Tuning a minibinder against a sigma-70 region 4 protein

The starting design is a helical minibinder of 88 residues, set against an RNA polymerase sigma-70 region 4 domain-containing protein. Every structure here, and every verdict on whether binding rises, falls or holds, is computed rather than measured.

Target sequence: MLIERLTLGDPAAKELLYDRYAGALYGVVLQLVPVKDRANDVIVKVFAWAFHHINAFHSSGFRTLFAWLLRKTRELAIKEAIPETALTGTELMKKEEGILQQFYILLPASEQQIFRLSYFKGLSITTIARMLAIPEGQVNEILGEAMKAFRKFLKEHWN

Starting design: MSLSEELDEIYDLIGISEEYKQRQKKAIESLNPEGVRLLRQGIRYAFKGEFEKAKKKLIKVLISQPDSPEGNQIALAVIVILDYVDHQ

This is the structural model for those sequences.
Amino acid sequence: MLIERLTLGDPAAKELLYDRYAGALYGVVLQLVPVKDRANDVIVKVFAWAFHHINAFHSSGFRTLFAWLLRKTRELAIKEAIPETALTGTELMKKEEGILQQFYILLPASEQQIFRLSYFKGLSITTIARMLAIPEGQVNEILGEAMKAFRKFLKEHWN
Amino acid sequence: MSLSEELDEIYDLIGISEEYKQRQKKAIESLNPEGVRLLRQGIRYAFKGEFEKAKKKLIKVLISQPDSPEGNQIALAVIVILDYVDHQ
Repeated sequence: MLIERLTLGDPAAKELLYDRYAGALYGVVLQLVPVKDRANDVIVKVFAWAFHHINAFHSSGFRTLFAWLLRKTRELAIKEAIPETALTGTELMKKEEGILQQFYILLPASEQQIFRLSYFKGLSITTIARMLAIPEGQVNEILGEAMKAFRKFLKEHWN
Repeated sequence: MSLSEELDEIYDLIGISEEYKQRQKKAIESLNPEGVRLLRQGIRYAFKGEFEKAKKKLIKVLISQPDSPEGNQIALAVIVILDYVDHQ
């Protein structure tokens, strides 16, 4: 087991853990510390901490090693984050429109509303139906039409 | 590692609520074996930071879902992951 090998200080296990999760955790750090060298330093600290504290994982209440690492990563990234005027040039953080936004604007307003509540707000069909005072069957039908259109959109534009 | 654990990890990374996560995981339980293989490949690419490769796998899963309530719920579960990957 990877956890048991990490507890024993197995160097191959340490490398495997790093290879598996460092990329995703680096992405998380960059959201708070948008300087590559500093973000790398945070990641090094996270894994150094994890290797020294692996015995505490079993009593931590976390179900997965990744959730445990993620919690610590956010903690250290927040400590490293500084309110910076380095982001005053908003062009550095300019986002391109994604696949979903490109699709979403093509939907009729009623389908946009249902899709937004379901996807962006994460609400259940039952909750959406209650909020809009319409039958669950109608919510399902509208969402189904939106999803059909989305699959068609992907086939035509991102295939 | 199990599919359930991989789904826990990717949805925790994205940061959706526990209720939303469990609904998405339940929807994915009915995904066929080829869909599962593609989805796992997409998730693994995402964890490696290979976001264009991840996106390609996730789109293949999405476009292969049937026009049914079950297929639509699976597609929604995968869209959550695709949108995250697309913004990295």

Binder helix 5 lays Leu76 and Ile79 across a largely hydrophobic target surface formed by Leu100, Phe115, Tyr119, Leu143, Met147 and Phe150. Helix 4 covers target Leu154, and the loop between these helices meets target Arg151. Binder helix 2 hydrogen-bonds to the target backbone at Tyr119 and Gly122, while helices 1 and 3 reach target Tyr21 and Phe66. This design is our first lead.

1. Q: Binder Val80, in helix 5, rests against target Tyr119. Is V80K likely to strengthen binding? A: Yes, likely, and this variant becomes the current lead. Lysine keeps the contact and adds a hydrogen bond to the Tyr119 backbone, while binder Leu76 gains target Phe115 and Tyr119. A long carbon stem with a polar tip probably lets one residue both pack and bond.

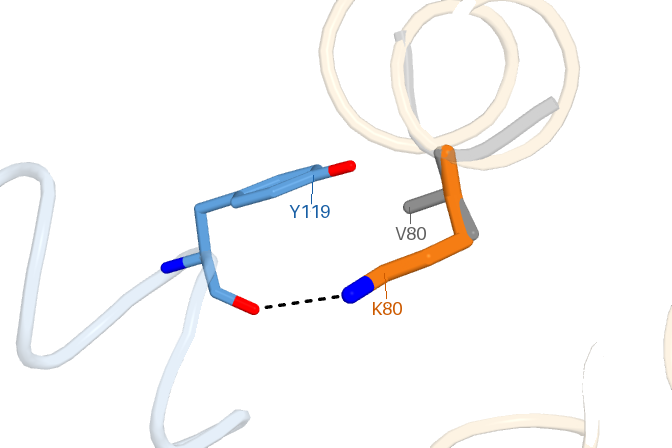
V80K beside target Tyr119, with the old side chain in gray, the new one in orange and the target in blue. In every panel, a dashed line is a polar contact in that particular model; a bond that most other predictions lack is treated as absent in the text.

2. Q: Binder Asp86, in helix 5, touches target Ile99 and hydrogen-bonds to its backbone. If we introduced D86N, should we expect the binder to improve? A: No, expect a decline. Asparagine leaves Ile99 for target Trp158, and binder Asp83 loses its hydrogen bond to target Tyr119. Ile99 begins a helix, where exposed backbone NH groups may prefer a charged acceptor.

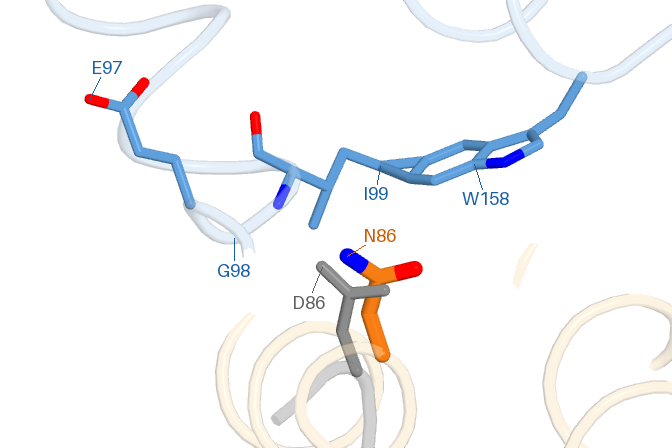
D86N with target Gly98, Ile99 and Trp158.

3. Q: Binder Gln65, in the loop after helix 4, only grazes target Arg151. Does Q65Y make this a better or a worse binder? A: Neither; it is predicted to stay comparable, so the lead stands. Tyrosine lies against Arg151 and hydrogen-bonds with it and with the backbone of target Met147. Binder Asn72 loses its own bond to Arg151, which may offset the gain.

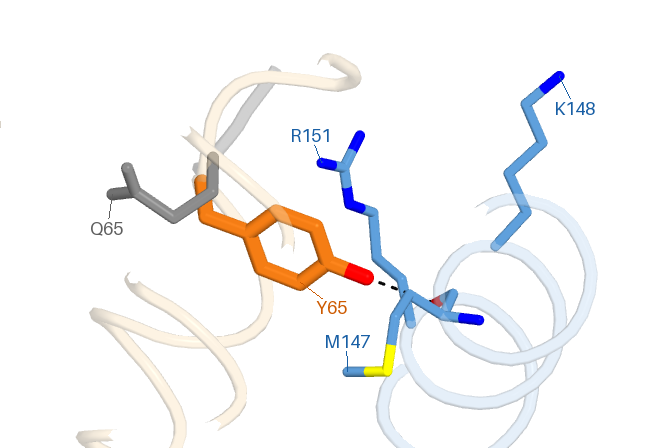
Q65Y with target Met147, Lys148 and Arg151.

4. Q: Binder Leu76, in helix 5, nestles among target Phe115, Tyr119, Leu143 and Met147. Does the L76M variant retain less affinity than the current lead? A: Yes, it is predicted to retain less. Methionine keeps the other neighbors but loses Leu143. Branched leucine probably fills this hollow better than a slender, flexible chain.

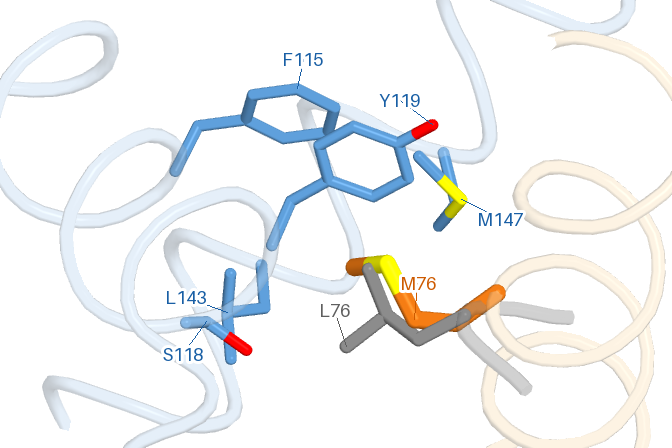
L76M among target Phe115, Tyr119, Leu143 and Met147.

5. Q: Binder Ile63, in helix 4, leans on target Leu154 and Lys155. Is I63F likely to strengthen binding? A: No, probably neutral, and isoleucine stays. The ring also reaches target Arg151, but binder Ile59 and Leu62 slip off Leu154, and binder Asp83 loses its bond to target Tyr119. The extra bulk seems to trade old contacts for new.

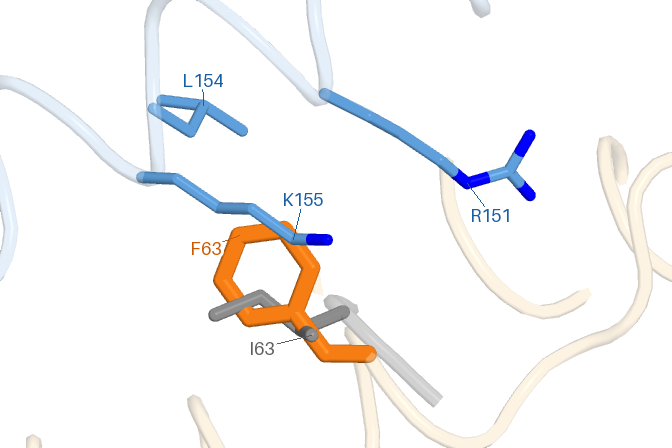
I63F with target Arg151, Leu154 and Lys155.

6. Q: Binder Leu82, in helix 5, just brushes target Phe150. If we introduced L82R, should we expect an improvement? A: No, expect a steep decline. The variant cannot be placed reliably on the target, so there are no contacts to read. One possibility is that a charge is poorly tolerated beside this hydrophobic surface; another is that it disturbs the binder's own packing.

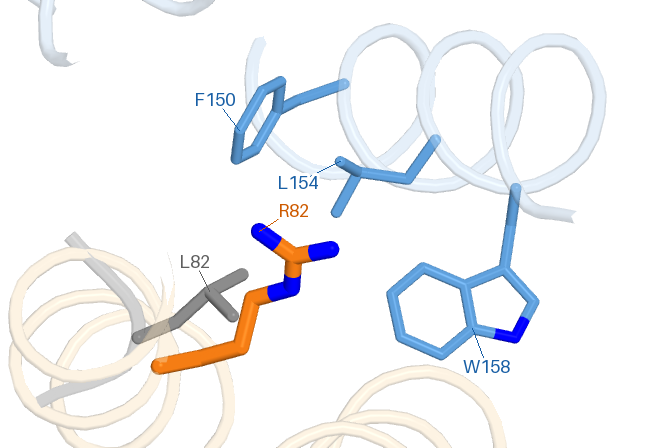
L82R with target Phe150, Leu154 and Trp158.

7. Q: Binder Leu13, in helix 1, touches target Phe66, and its backbone hydrogen-bonds to target Arg74. Would L13I give a better or a worse binder? A: Neither; modelled binding stays comparable, and leucine remains. Isoleucine finds no lasting contact, and binder Glu9 lets go of target Tyr21 and Phe66. That suggests this patch contributes little.

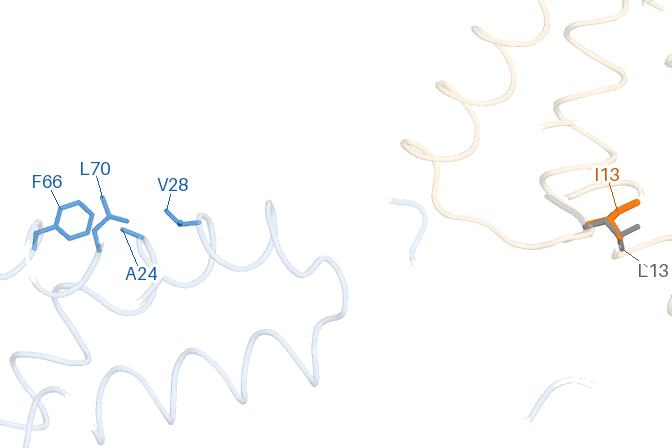
L13I with target Ala24, Val28, Phe66 and Leu70.

8. Q: Binder Tyr20, in helix 2, hydrogen-bonds to the backbone of target Tyr119 and rests on target Gly122. Does the Y20W variant retain less affinity than the current lead? A: No, it is predicted to retain about the same, and the lead is unchanged. Tryptophan spreads over target Tyr119 through Gly122, but both it and binder Lys80 now lack a bond to the Tyr119 backbone. Broader packing may just repay the lost polar contacts.

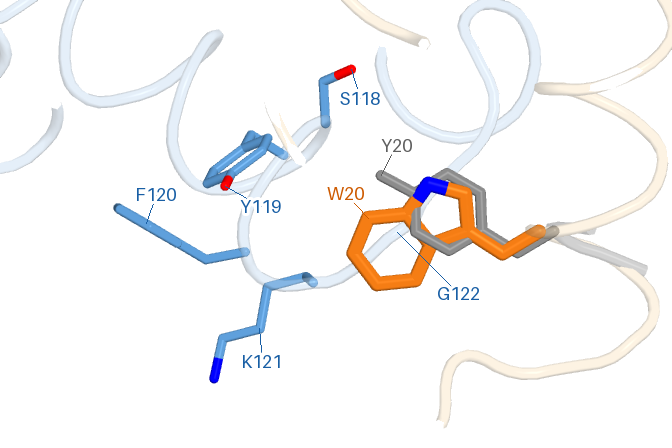
Y20W with target Tyr119, Phe120, Lys121 and Gly122.

9. Q: Binder Tyr20 therefore still meets target Gly122 and the Tyr119 backbone. Is Y20R likely to strengthen binding? A: Yes, likely, and it joins V80K in the current lead. Arginine makes the same contacts as tyrosine. Elsewhere, the backbone of binder Gln65 gains a bond to target Arg151, while losses include the salt bridge from binder Asp67 to target Lys148. The contacts do not clearly explain the gain, though a charged donor may suit the target backbone better.

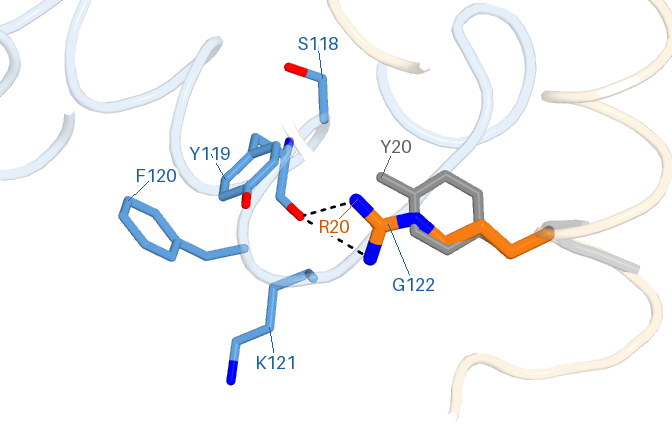
Y20R with target Tyr119, Phe120, Lys121 and Gly122.

10. Q: Binder Lys48, in helix 3, has no regular partner on the target. If we introduced K48E, should we expect the binder to improve? A: No, expect no meaningful change, so lysine stays. Glutamate finds no partner either. Binder Glu9 again releases target Tyr21 and Phe66 at no apparent cost.

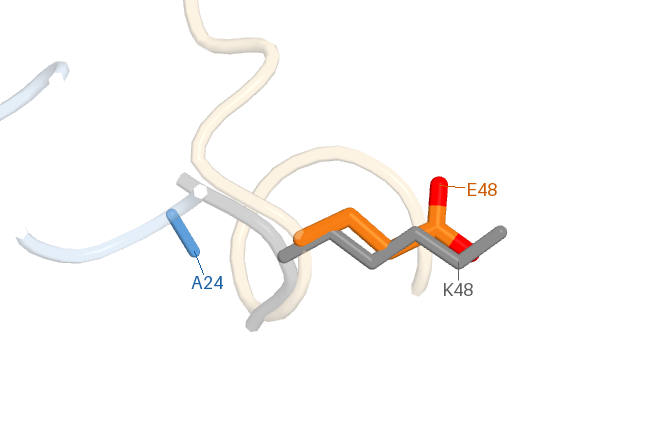
K48E near target Ala24, with the earlier binder overlaid on the new pose.

11. Q: Binder Asp86 still holds the backbone of target Ile99. Does D86H turn this into a better or a worse binder? A: A worse binder, by prediction. Histidine touches Ile99 without the hydrogen bond, and binder Lys55 loses contact with that residue. Both replacements for Asp86 give up the bond and the negative charge, suggesting that the carboxylate matters.

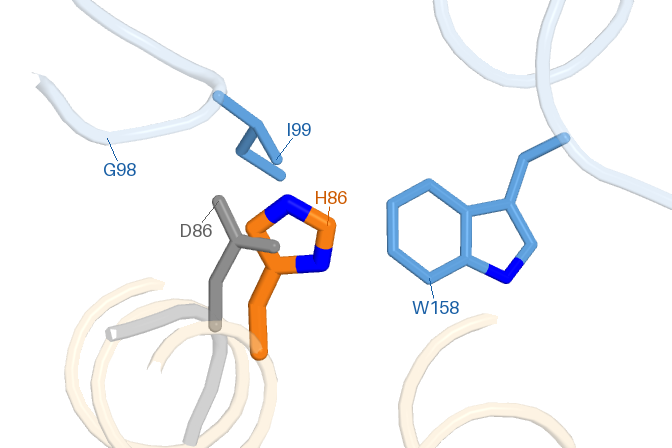
D86H with target Gly98, Ile99 and Trp158.

12. Q: Binder Gln65 now hydrogen-bonds through its backbone to target Arg151. Does the Q65L variant retain less affinity than the current lead? A: No, it is predicted to hold more, and the substitution is kept. Leucine itself only skims Arg151. Nearby, binder Asp67 regains its salt bridge to target Lys148, and binder Ile63 and Asn72 reach target Asn159 and Leu143 respectively, though binder Leu76 loses target Met147. The benefit may be indirect, through how the loop settles.

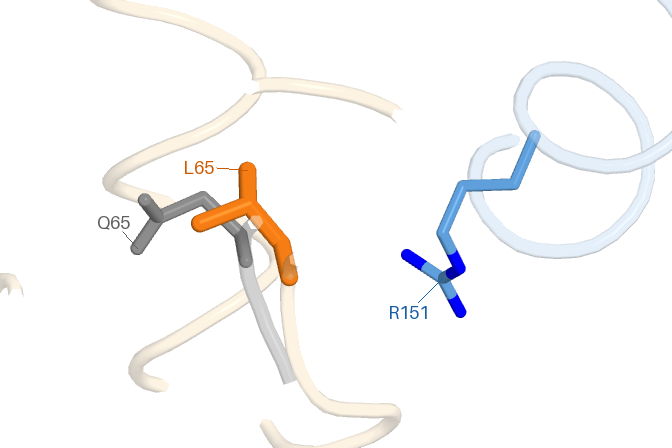
Q65L beside target Arg151.

13. Q: Binder Ile79, in helix 5, sits among target Leu100, Tyr119, Met147 and Phe150. Is I79V likely to strengthen binding? A: No, it probably weakens it. Valine, a carbon smaller, no longer reaches Met147, and neither does binder Ala75. The bridge from binder Asp67 to target Lys148 also goes. The smaller side chain likely underfills the site.

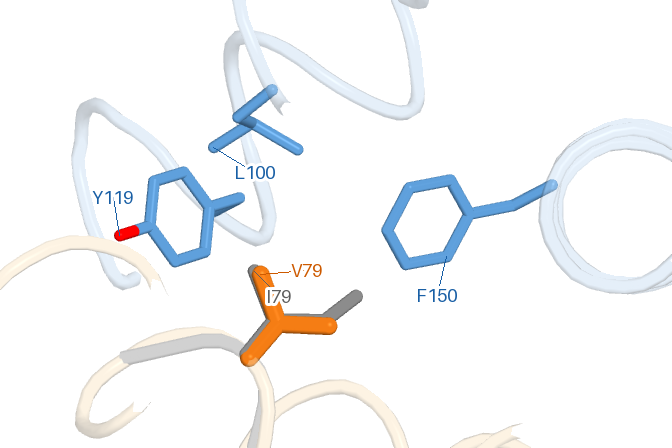
I79V with target Leu100, Tyr119 and Phe150, with the earlier binder overlaid on the new pose.

14. Q: Binder Asp67, in the loop before helix 5, forms salt bridges with target Lys148 and Arg151. If we introduced D67Q, should we expect an improvement? A: No, expect no meaningful change, and aspartate stays. Glutamine hydrogen-bonds to Arg151 and the backbone of target Gly144, while binder Asp8 pairs with target Arg63. These contacts plausibly make up for the lost bridges.

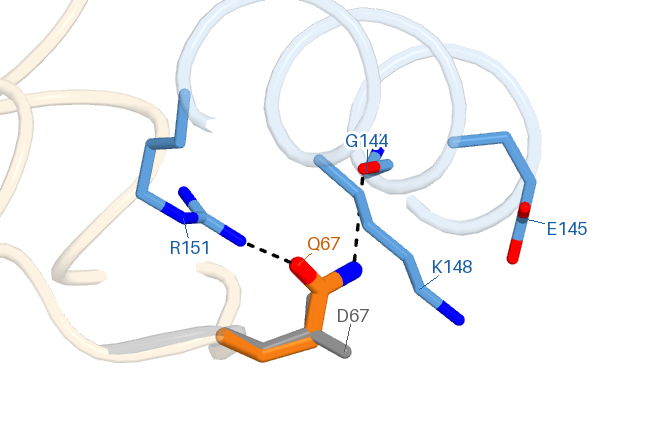
D67Q with target Gly144, Lys148 and Arg151, with the earlier binder overlaid on the new pose.

15. Q: Binder Glu18, in helix 2, makes no consistent contact with the target. Would E18N give a better or a worse binder? A: Neither; predicted binding stays comparable, and the lead stands. Asparagine is equally unengaged, which probably explains the indifference.

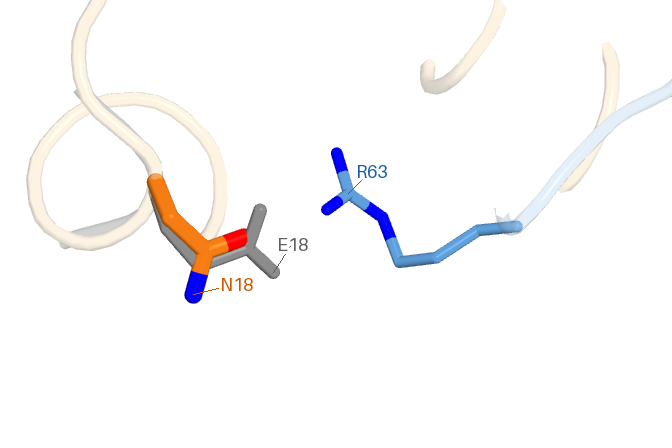
E18N with target Arg63, with the earlier binder overlaid on the new pose.

The best design overall is Y20R+Q65L+V80K. It is predicted to bind far better than the start, and its interface is modelled with confidence.

Final design: MSLSEELDEIYDLIGISEERKQRQKKAIESLNPEGVRLLRQGIRYAFKGEFEKAKKKLIKVLISLPDSPEGNQIALAVIKILDYVDHQ

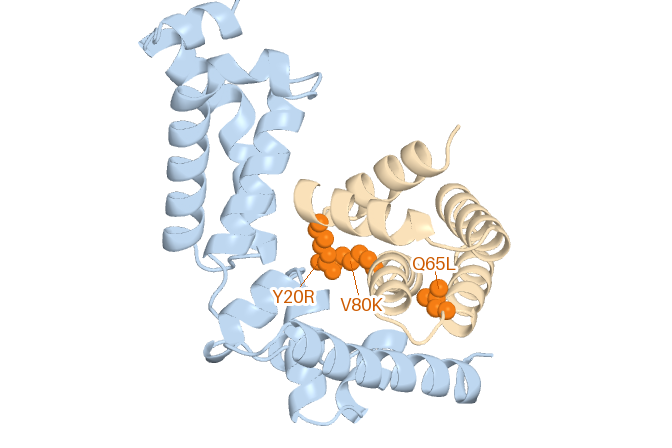
The final complex, with the target in pale blue, the binder in pale orange and the Y20R+Q65L+V80K side chains as orange spheres.

So what does this target want? The predictions favor a closely fitted hydrophobic center, with binder Leu76 and Ile79 against the surface around target Tyr119, and binder Ile59, Leu62 and Ile63 over target Leu154. Around it they favor long, positively charged side chains at binder positions 20 and 80, both beside target Tyr119, although the hydrogen bond first made by Lys80 is absent from the final model. Binder Asp83 bonds to that same tyrosine, and position 86 does best as an aspartate holding the target Ile99 backbone. In the binder loop, leucine is preferred at 65, while 67 accepts aspartate or glutamine facing target Arg151.

The predictions argue against shrinking binder Ile79, swapping Leu76 for methionine, removing the Asp86 carboxylate and, above all, putting arginine at 82. Larger aromatic rings at binder positions 20, 63 and 65 add contacts without a predicted benefit, and the substitutions tried at 13, 18 and 48 make little difference.